# Fitting a minibinder to a yippee-like protein

The target is a yippee-like protein from the Chlorella clade, possibly a single domain of it, and the binder is a 92-residue miniprotein. All structures and outcomes here are computed, so even the plausible effects on binding are predictions and have not been measured.

Target sequence: MGRLFIEFVDEDVGAKYICRCGCDIASERCLLWEGYMGSATPAFLFRTAVNLEPSGPKRQEVLSTGRYTLSDVRCRTCCTKLGWKYLAAESAAEKYKENAVLLQQGALQRINNLAVRPVASRPGAAPHAGAAPQLST

Starting design: NPPTESDYSEEELEAIMLEAAEVARRFFEEKGLPGYDFEAIAKEQDSLMSLFAALYDLLEEEFDNVSDEEVREFRRKMREFLDEKMPGVRPD

Here is the predicted structure of the unmutated complex.
């Protein structure tokens, strides 16, 4: 069945974002920036995400940064619309957004695991403290 | 309404991007990470946000050599840099 079912974000690599329904959506390591959907709705720009599917047809829009081809995206599990995927950016300055997703912050919940992963020893490296439970869900 | 990178001249953007590259170079040096050619990387980019994405990719190449806390610190430094140099600019 391959990728026809729900994927999981590895909690050992830091915080993750989930849909309010509980479905894994993105790792914080894929977070490019915090921005806005439209002029007022806070959003996260993720380089990549999982368990999203198209929610409606492709469309072109002119945003303050230029013209884009967009596809709305929804949670594969609960079908809630979460934001959009940039399919194409006309401006060279905005090409970094292609295939990234802009998702509403209010539609996601951040899950922060405090587990510490090993890192190679090097000058200036700061090991993380031992894990502490984080049970706020 | 919100400001964008296009509100800045090519000369202003280039200077800001070279400053960001220097911030990244110092961060990598202080953490004992490889000395990439940050200036060359900045010159390949068409925008500051594109440069940030490229810098985050370099940090991912160093996944085994950088802690999660250091990754968060770098992202915070880039946010602070953007807020200082281009107040109010955010992706849309």
């Amino acid at each position: 069945m391959g990728r026809l079912f729900i994927e999981f974000v590895d909690e050992d690599v830091g915080a993750k974002y989930i849909c309010r329904c509980g479905c894994d959506i993105a790792s914080e390591r894929c977070l490019l920036w915090e921005g806005y959907m439209g002029s007022a709705t806070p959003a996260f720009l993720f380089r990549t995400a999982v368990n999203l599917e198209p929610s409606g047809p492709k469309r072109q829009e002119v945003l303050s940064t230029g013209r884009y081809t967009l596809s709305d995206v929804r949670c594969r599990t609960c079908c809630t619309k979460l934001g959009w995927k940039y399919l194409a950016a006309e401006s060279a300055a905005e090409k970094y957004k292609e295939n990234a997703v802009l998702l509403q912050q209010g539609a996601l919940q951040r899950i922060n695991n405090l587990a510490v992963r090993p890192v190679a020893s090097r000058p200036g490296a700061a090991p993380h403290a031992g894990a502490a439970p984080q049970l706020s869900t | 309404n919100p400001p964008t990178e296009s509100d800045y001249s090519e000369e202003e953007l280039e200077a800001i991007m070279l400053e960001a590259a220097e911030v990244a170079r110092r961060f990598f040096e202080e953490k004992g990470l490889p000395g990439y050619d940050f200036e060359a990387i900045a010159k390949e980019q068409d925008s500051l946000m594109s440069l940030f994405a490229a810098l985050y990719d370099l940090l991912e190449e160093e996944f085994d050599n950088v802690s999660d806390e250091e990754v968060r610190e770098f992202r915070r430094k880039m946010r602070e840099f953007l807020d200082e140099k281009m107040p109010g600019v955010r992706p849309d």

The starting design presents mainly its third and fourth helices and its C-terminal tail. Binder Met49, Phe52, Arg79, Leu82 and Pro91 gather around target Trp33, while Met49 and Ser50 rest against target Tyr96. Binder Asp57 forms a salt bridge with target Arg47, and binder Glu60 and Asp68 pair with target Arg29. The loop between these helices meets target Arg117, Ala120 and Arg122, and the binder's last residue, Asp92, lies beside target Ser64, Thr65 and Lys97.

Each mutant carries one replacement and is compared with the current lead, the best design up to that point.

## 1. Phenylalanine 63 to histidine

Changing phenylalanine 63 to histidine weakens predicted binding relative to the starting design. In the binder's loop after helix 3, Phe63 lies against target Val13, Arg29 and Arg117, and its backbone hydrogen-bonds to Arg117. The smaller, more polar histidine only grazes Arg29. Binder Val66 and Asp68 also let go of Arg117, which may contribute to the decline.

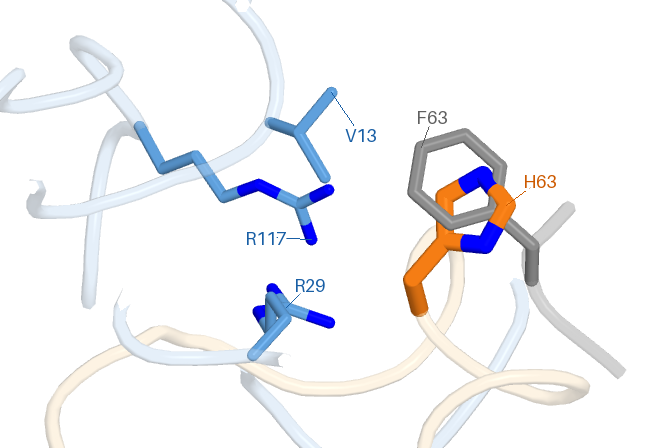
Phenylalanine 63 to histidine near target Val13, Arg29 and Arg117, with the old side chain gray, the new one orange and target residues blue. Dashes in these pictures mark polar contacts in a single prediction; the text counts only contacts that most of the models share.

## 2. Phenylalanine 63 to lysine

For the phenylalanine 63 to lysine mutant, the interface is predicted to bind better. Like histidine, lysine gives up the ring's contacts and merely brushes target Arg29. The binder also loses hydrogen bonds to target Ala120 and Arg122, while its Arg90 gains one to the backbone of target Tyr36. These contacts do not readily explain the gain, though they suggest that the aromatic ring is dispensable. This mutant becomes the current lead.

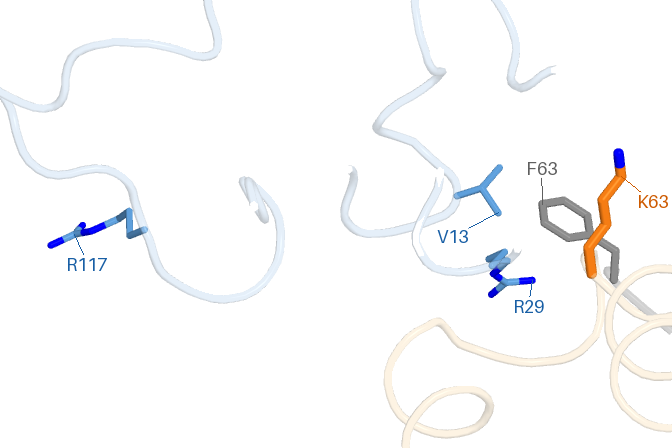
Phenylalanine 63 to lysine beside target Val13, Arg29 and Arg117.

## 3. Valine 71 to leucine

The modelled interaction with the target benefits from changing valine 71 to leucine. Val71, on binder helix 4, scarcely reaches target Arg29, whereas the longer leucine settles against it. Arginine has a hydrocarbon stem beneath its charged tip, so better nonpolar contact is a plausible cause. The binder also repositions, gaining hydrogen bonds to the backbone of target Ala15, Tyr36 and Ser39 as its Arg79 and Leu82 leave target Trp33. Leu71 is carried forward with Lys63.

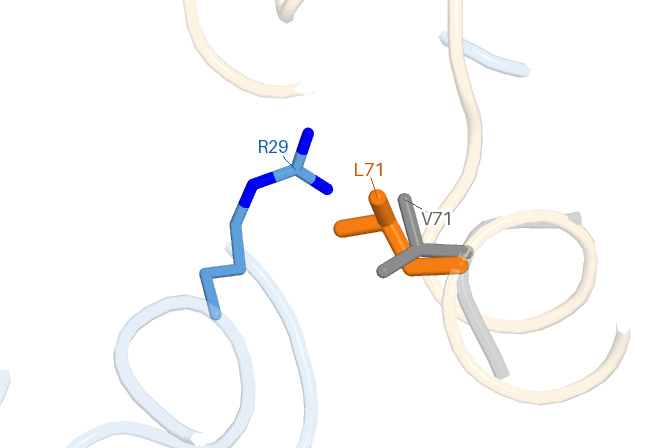
Valine 71 to leucine beside target Arg29, with the old binder laid onto the new pose.

## 4. Isoleucine 16 to threonine

With isoleucine 16 changed to threonine, predicted binding falls below that of the current lead. Neither residue, on binder helix 1, makes lasting contact with the target. The binder nevertheless moves, regaining contacts with target Trp33 but losing hydrogen bonds to target Tyr36 and Ser39. The effect is presumably indirect, perhaps because a polar side chain alters the binder's own packing.

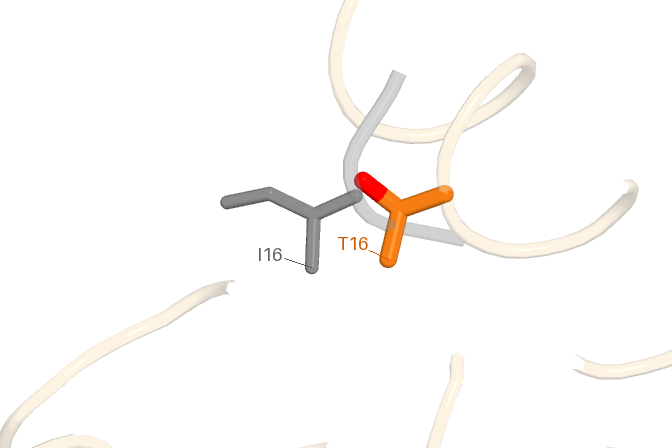
Isoleucine 16 to threonine, with no target residue near enough to be drawn.

## 5. Aspartate 92 to glutamine

The aspartate 92 to glutamine mutant is predicted to bind far worse. In the current lead, binder Asp92 touches target Leu63, hydrogen-bonds to Ser64 and Thr65, and reaches Tyr86 through its backbone. Glutamine is longer and uncharged, and this mutant cannot be placed reliably on the target. Its contacts are therefore unknown, but the result suggests that the short carboxylate helps anchor the binder.

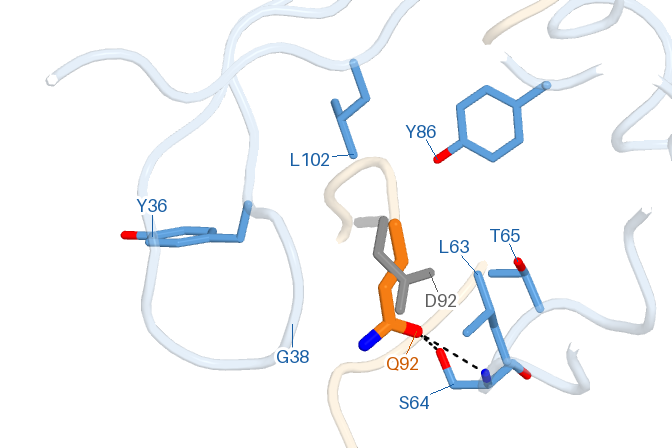
Aspartate 92 to glutamine among target residues including Leu63, Ser64, Thr65 and Tyr86.

## 6. Methionine 49 to tyrosine

The predicted interaction suffers greatly when methionine 49 becomes tyrosine. Both side chains, on binder helix 3, touch target Trp33 and Tyr96. With tyrosine, however, the binder sits differently, bringing its Glu5 near the similarly charged target Glu94. Flexible methionine probably adapts to the two aromatic rings in a way that a bulky, rigid ring cannot.

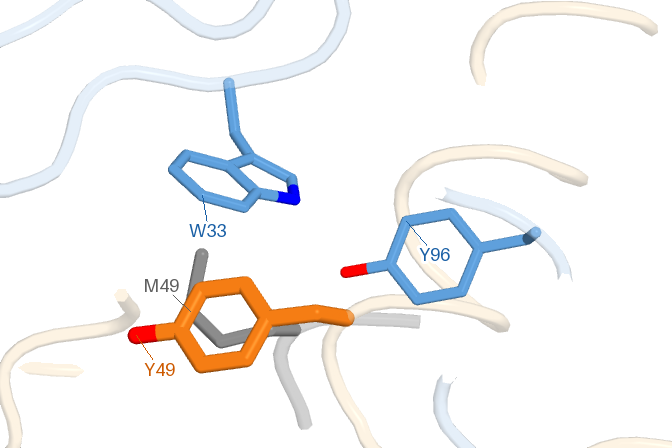
Methionine 49 to tyrosine with target Trp33 and Tyr96.

## 7. Aspartate 46 to phenylalanine

Changing aspartate 46 to phenylalanine leaves predicted binding essentially unchanged. This binder position, in the loop before helix 3, rests against target Ala92 and Ala93 with either side chain. Alanine offers no charged partner and little surface, which may be why exchanging a carboxylate for a ring makes so little difference here. The current lead keeps Asp46.

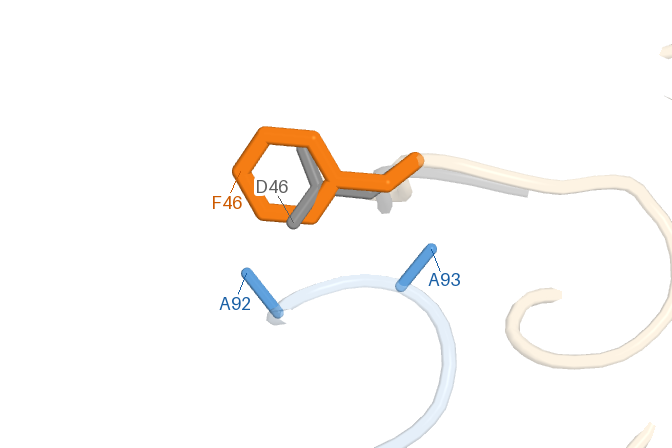
Aspartate 46 to phenylalanine beside target Ala92 and Ala93.

## 8. Proline 91 to tryptophan

For the proline 91 to tryptophan mutant, the modelled interface binds worse. Pro91, in the binder's tail, lies against target Trp33 and shares a backbone hydrogen bond with target Tyr36. Tryptophan keeps the bond but loses the Trp33 contact, although binder Phe52 and Arg79 now touch that ring. The salt bridge from binder Glu60 to target Arg29 also disappears. Compact proline seems to fit where the larger residue does not.

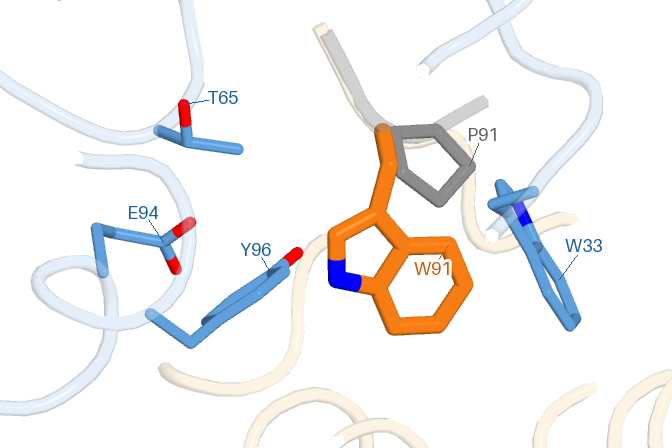
Proline 91 to tryptophan near target Trp33, Thr65, Glu94 and Tyr96.

## 9. Aspartate 57 to glutamate

The interaction between the target and the aspartate 57 to glutamate mutant is predicted to benefit. Both acids, on binder helix 3, form a salt bridge with target Arg47, but glutamate also lies against the arginine, probably thanks to its extra methylene. The binder resettles with its Arg79, Leu82 and Arg90 on target Trp33, giving up hydrogen bonds to target Leu31, Tyr36 and Ser39. Glu57 joins Lys63 and Leu71 in the current lead.

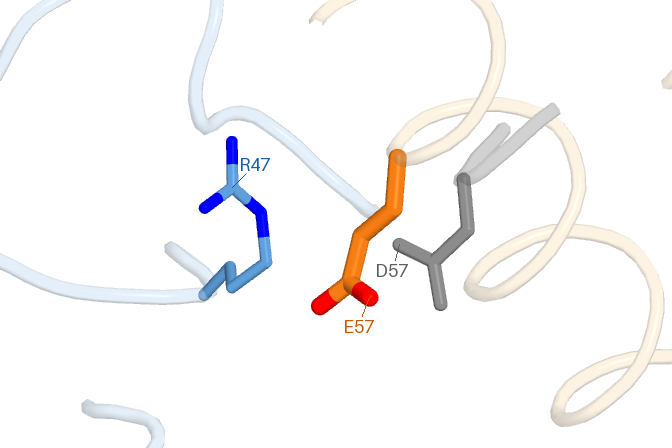
Aspartate 57 to glutamate beside target Arg47.

## 10. Aspartate 46 to proline

Changing aspartate 46 to proline weakens predicted binding. Proline still touches target Ala92 and Ala93, but the binder moves and its tail loosens: Arg90 leaves target Trp33, Pro91 leaves target Met37, and Asp92 loses its bond to the backbone of target Thr65. Proline restricts the backbone and could reshape its loop, though the local contacts show no cause.

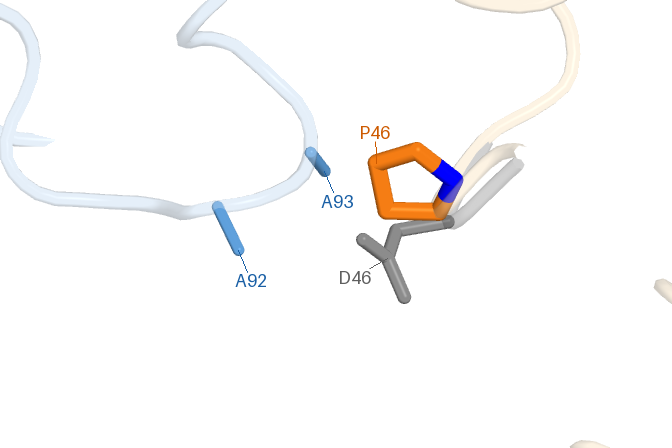
Aspartate 46 to proline beside target Ala92 and Ala93, with the old binder laid onto the new pose.

## 11. Serine 67 to threonine

The serine 67 to threonine mutant is expected to bind worse. Ser67, just before binder helix 4, brushes target Arg29, while threonine has no consistent partner. The binder reorients, gaining polar contacts with target Leu31, Glu34 and Ser39, but its Asp46 and Ser47 detach from target Ala92 and Ala93. The added methyl group may act through loop geometry, with the cost appearing elsewhere.

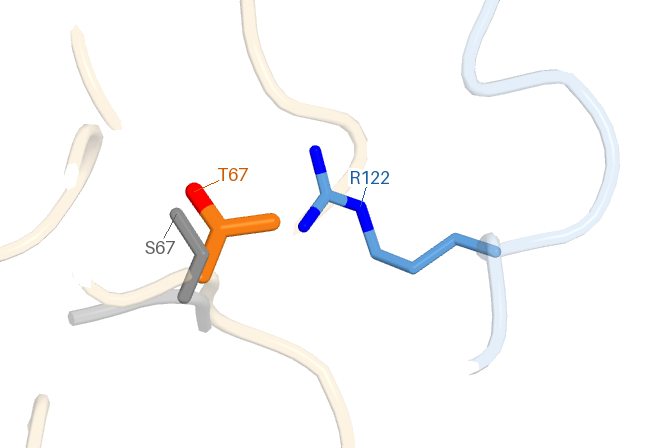
Serine 67 to threonine with target Arg122, the old binder laid onto the new pose.

## 12. Arginine 90 to glutamate

The computed interaction suffers severely when arginine 90 becomes glutamate. Binder Arg90 lies against target Trp33 and Tyr36, and glutamate retains only Tyr36. As the binder moves, its Pro91 and Asp92 also lose contacts with target Met37 and Thr65. A long, positive side chain is well suited to aromatic faces, so both the shortening and the charge reversal probably count against this replacement.

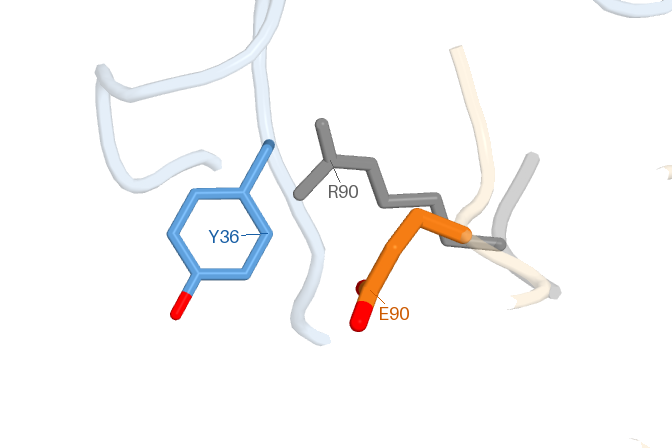
Arginine 90 to glutamate beside target Tyr36, with the old binder laid onto the new pose.

## 13. Aspartate 46 to asparagine

With aspartate 46 changed to asparagine, predicted binding is weaker than in the current lead. Contact with target Ala92 and Ala93 persists, and binder Arg79 exchanges a hydrogen bond to the backbone of target Glu34 for a salt bridge. Neither observation explains the decline. Loss of charge is an incomplete answer too, since uncharged phenylalanine was tolerated in an earlier lead.

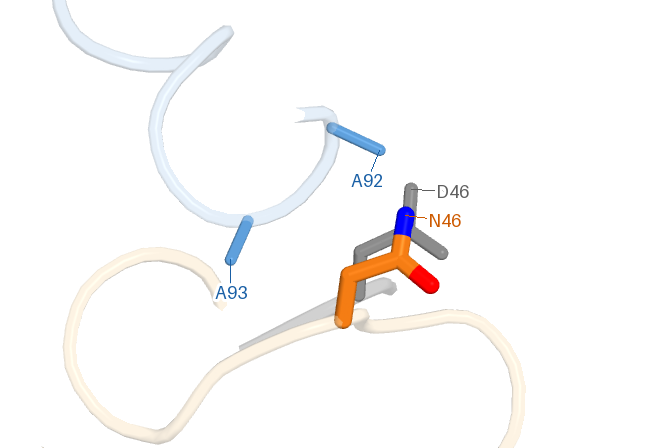
Aspartate 46 to asparagine beside target Ala92 and Ala93.

## 14. Aspartate 92 to asparagine

For the aspartate 92 to asparagine mutant, the interface is predicted to bind far worse. Binder Asp92 now hydrogen-bonds to both the side chains and backbone of target Ser64 and Thr65, and forms a salt bridge with target Lys97. Asparagine loses these interactions, although it still touches target Leu63 and its backbone bonds to Tyr86 and Lys97. Because the two residues are nearly the same size, the carboxylate itself appears to be what matters.

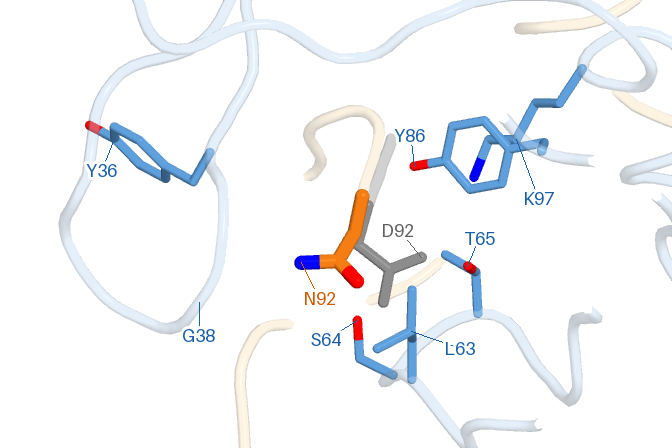
Aspartate 92 to asparagine among target residues including Ser64, Thr65, Tyr86 and Lys97.

## 15. Serine 50 to alanine

The predicted interaction suffers with serine 50 changed to alanine. Both residues, on binder helix 3, touch target Tyr96. Elsewhere the binder gains contacts with target Glu28, Glu34 and Arg110, while its Asp92 loses a bond to the backbone of target Thr65. Why the serine hydroxyl should help is not evident from these contacts.

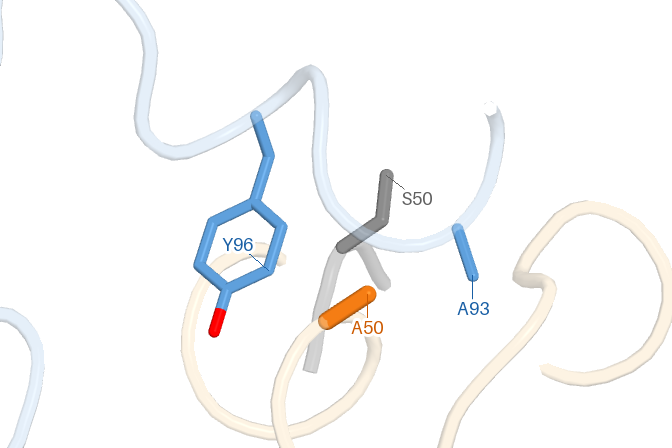
Serine 50 to alanine near target Ala93 and Tyr96.

## 16. Alanine 53 to proline

Changing alanine 53 to proline greatly weakens predicted binding. Ala53 sits within binder helix 3 against target Tyr96, and proline touches target Leu32 as well. But proline lacks the amide hydrogen needed for regular helical bonding and probably distorts the helix. Consistent with this, the binder shifts, its Asp46 and Ser47 lose packing with target Ala92 and Ala93, and its Glu57 no longer lies along target Arg47.

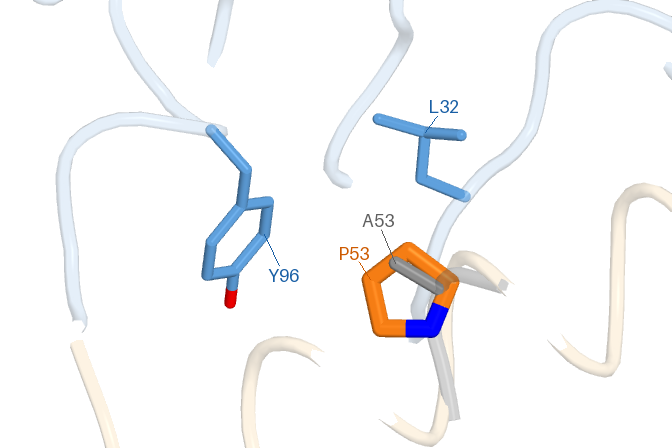
Alanine 53 to proline near target Leu32 and Tyr96, with the old binder laid onto the new pose.

## 17. Aspartate 92 to glutamine

The aspartate 92 to glutamine mutant, this time made in the lead containing Glu57, is predicted to bind far worse. Glutamine hydrogen-bonds to target Ser64 and the backbone of Gly38, but loses Leu63, Thr65, Tyr86 and the salt bridge with Lys97. The binder moves, and its Arg90 and Pro91 leave target Trp33 and Met37, respectively. As with asparagine, an amide seems a poor substitute for the carboxylate.

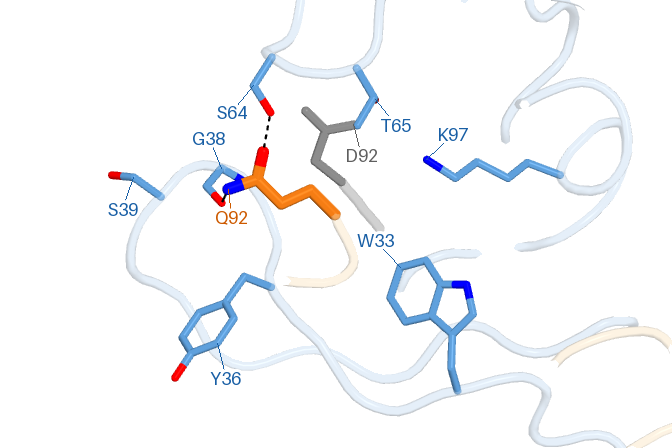
Aspartate 92 to glutamine among target residues including Gly38, Ser64, Thr65 and Lys97.

## 18. Glutamate 57 to alanine

The modelled interaction suffers when glutamate 57 becomes alanine. Binder Glu57 supplies both packing and a salt bridge to target Arg47, and alanine supplies neither. Binder Arg90 also leaves target Tyr36. Together with the aspartate comparison, this suggests that the position benefits from an acid long enough to lie alongside the arginine.

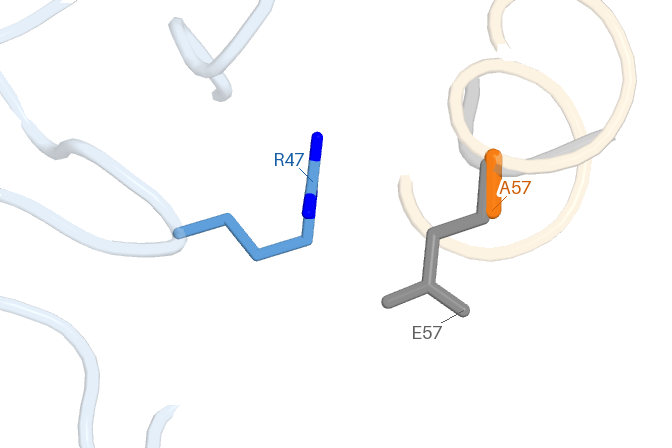
Glutamate 57 to alanine beside target Arg47.

## 19. Aspartate 46 to methionine

With aspartate 46 changed to methionine, predicted binding falls far below that of the current lead. Methionine maintains contact with target Ala92 and Ala93, yet the binder repositions, engaging target Arg122 while losing contacts with Tyr36 and the backbone of Glu34 and Thr65. Every residue tried at this binder position touches the same alanines, so local contacts cannot account for the differing outcomes.

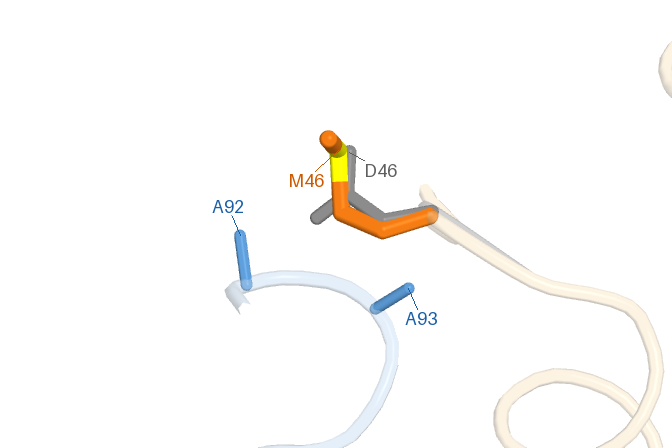
Aspartate 46 to methionine beside target Ala92 and Ala93, with the old binder laid onto the new pose.

## The final design

The best design overall is mutant 9, which combines phenylalanine 63 to lysine, valine 71 to leucine and aspartate 57 to glutamate. It is predicted to bind far better than the starting design, and its interface is modelled with confidence.

Final design: NPPTESDYSEEELEAIMLEAAEVARRFFEEKGLPGYDFEAIAKEQDSLMSLFAALYELLEEEKDNVSDEELREFRRKMREFLDEKMPGVRPD

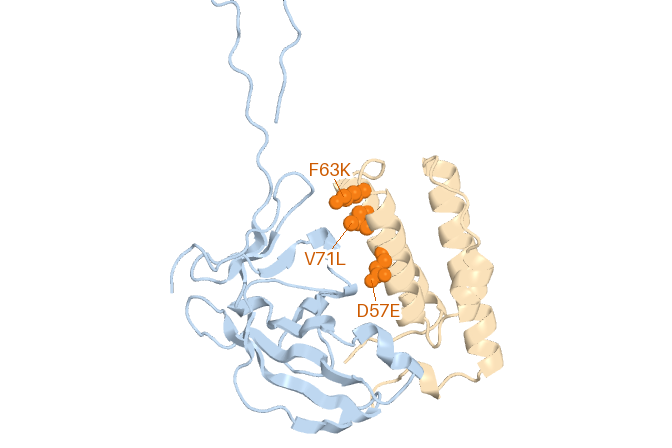
The final complex, with the target pale blue, the binder pale orange and the side chains that differ from the start as orange spheres.

## What this target asks of a binder

The predictions favor an aspartate at binder position 92, where a carboxylate can engage target Ser64, Thr65 and Lys97. Around target Trp33, Tyr36 and Tyr96, they favor flexible Met49, long and positive Arg90, compact Pro91, and small Ser50 and Ala53 in an unbroken helix. Binder Arg79 and Leu82 complete this patch, though neither was varied.

The target's arginines appear to reward nonpolar contact as well as opposite charge. Binder Glu57 gives both to target Arg47, while Leu71 lies against target Arg29 alongside salt bridges from binder Glu60 and Asp68. Lysine is preferred at binder position 63 for reasons that remain unclear, and the final design does without the initial contacts to target Arg117, Ala120 and Arg122.

In the binder, the predictions argue against amides at 92, an acid at 90, large aromatic rings at 49 or 91, proline at 53 and a shorter side chain at 57. They also favor keeping Ile16, Asp46 and Ser67, where replacements can lower predicted binding with little visible change in local contacts.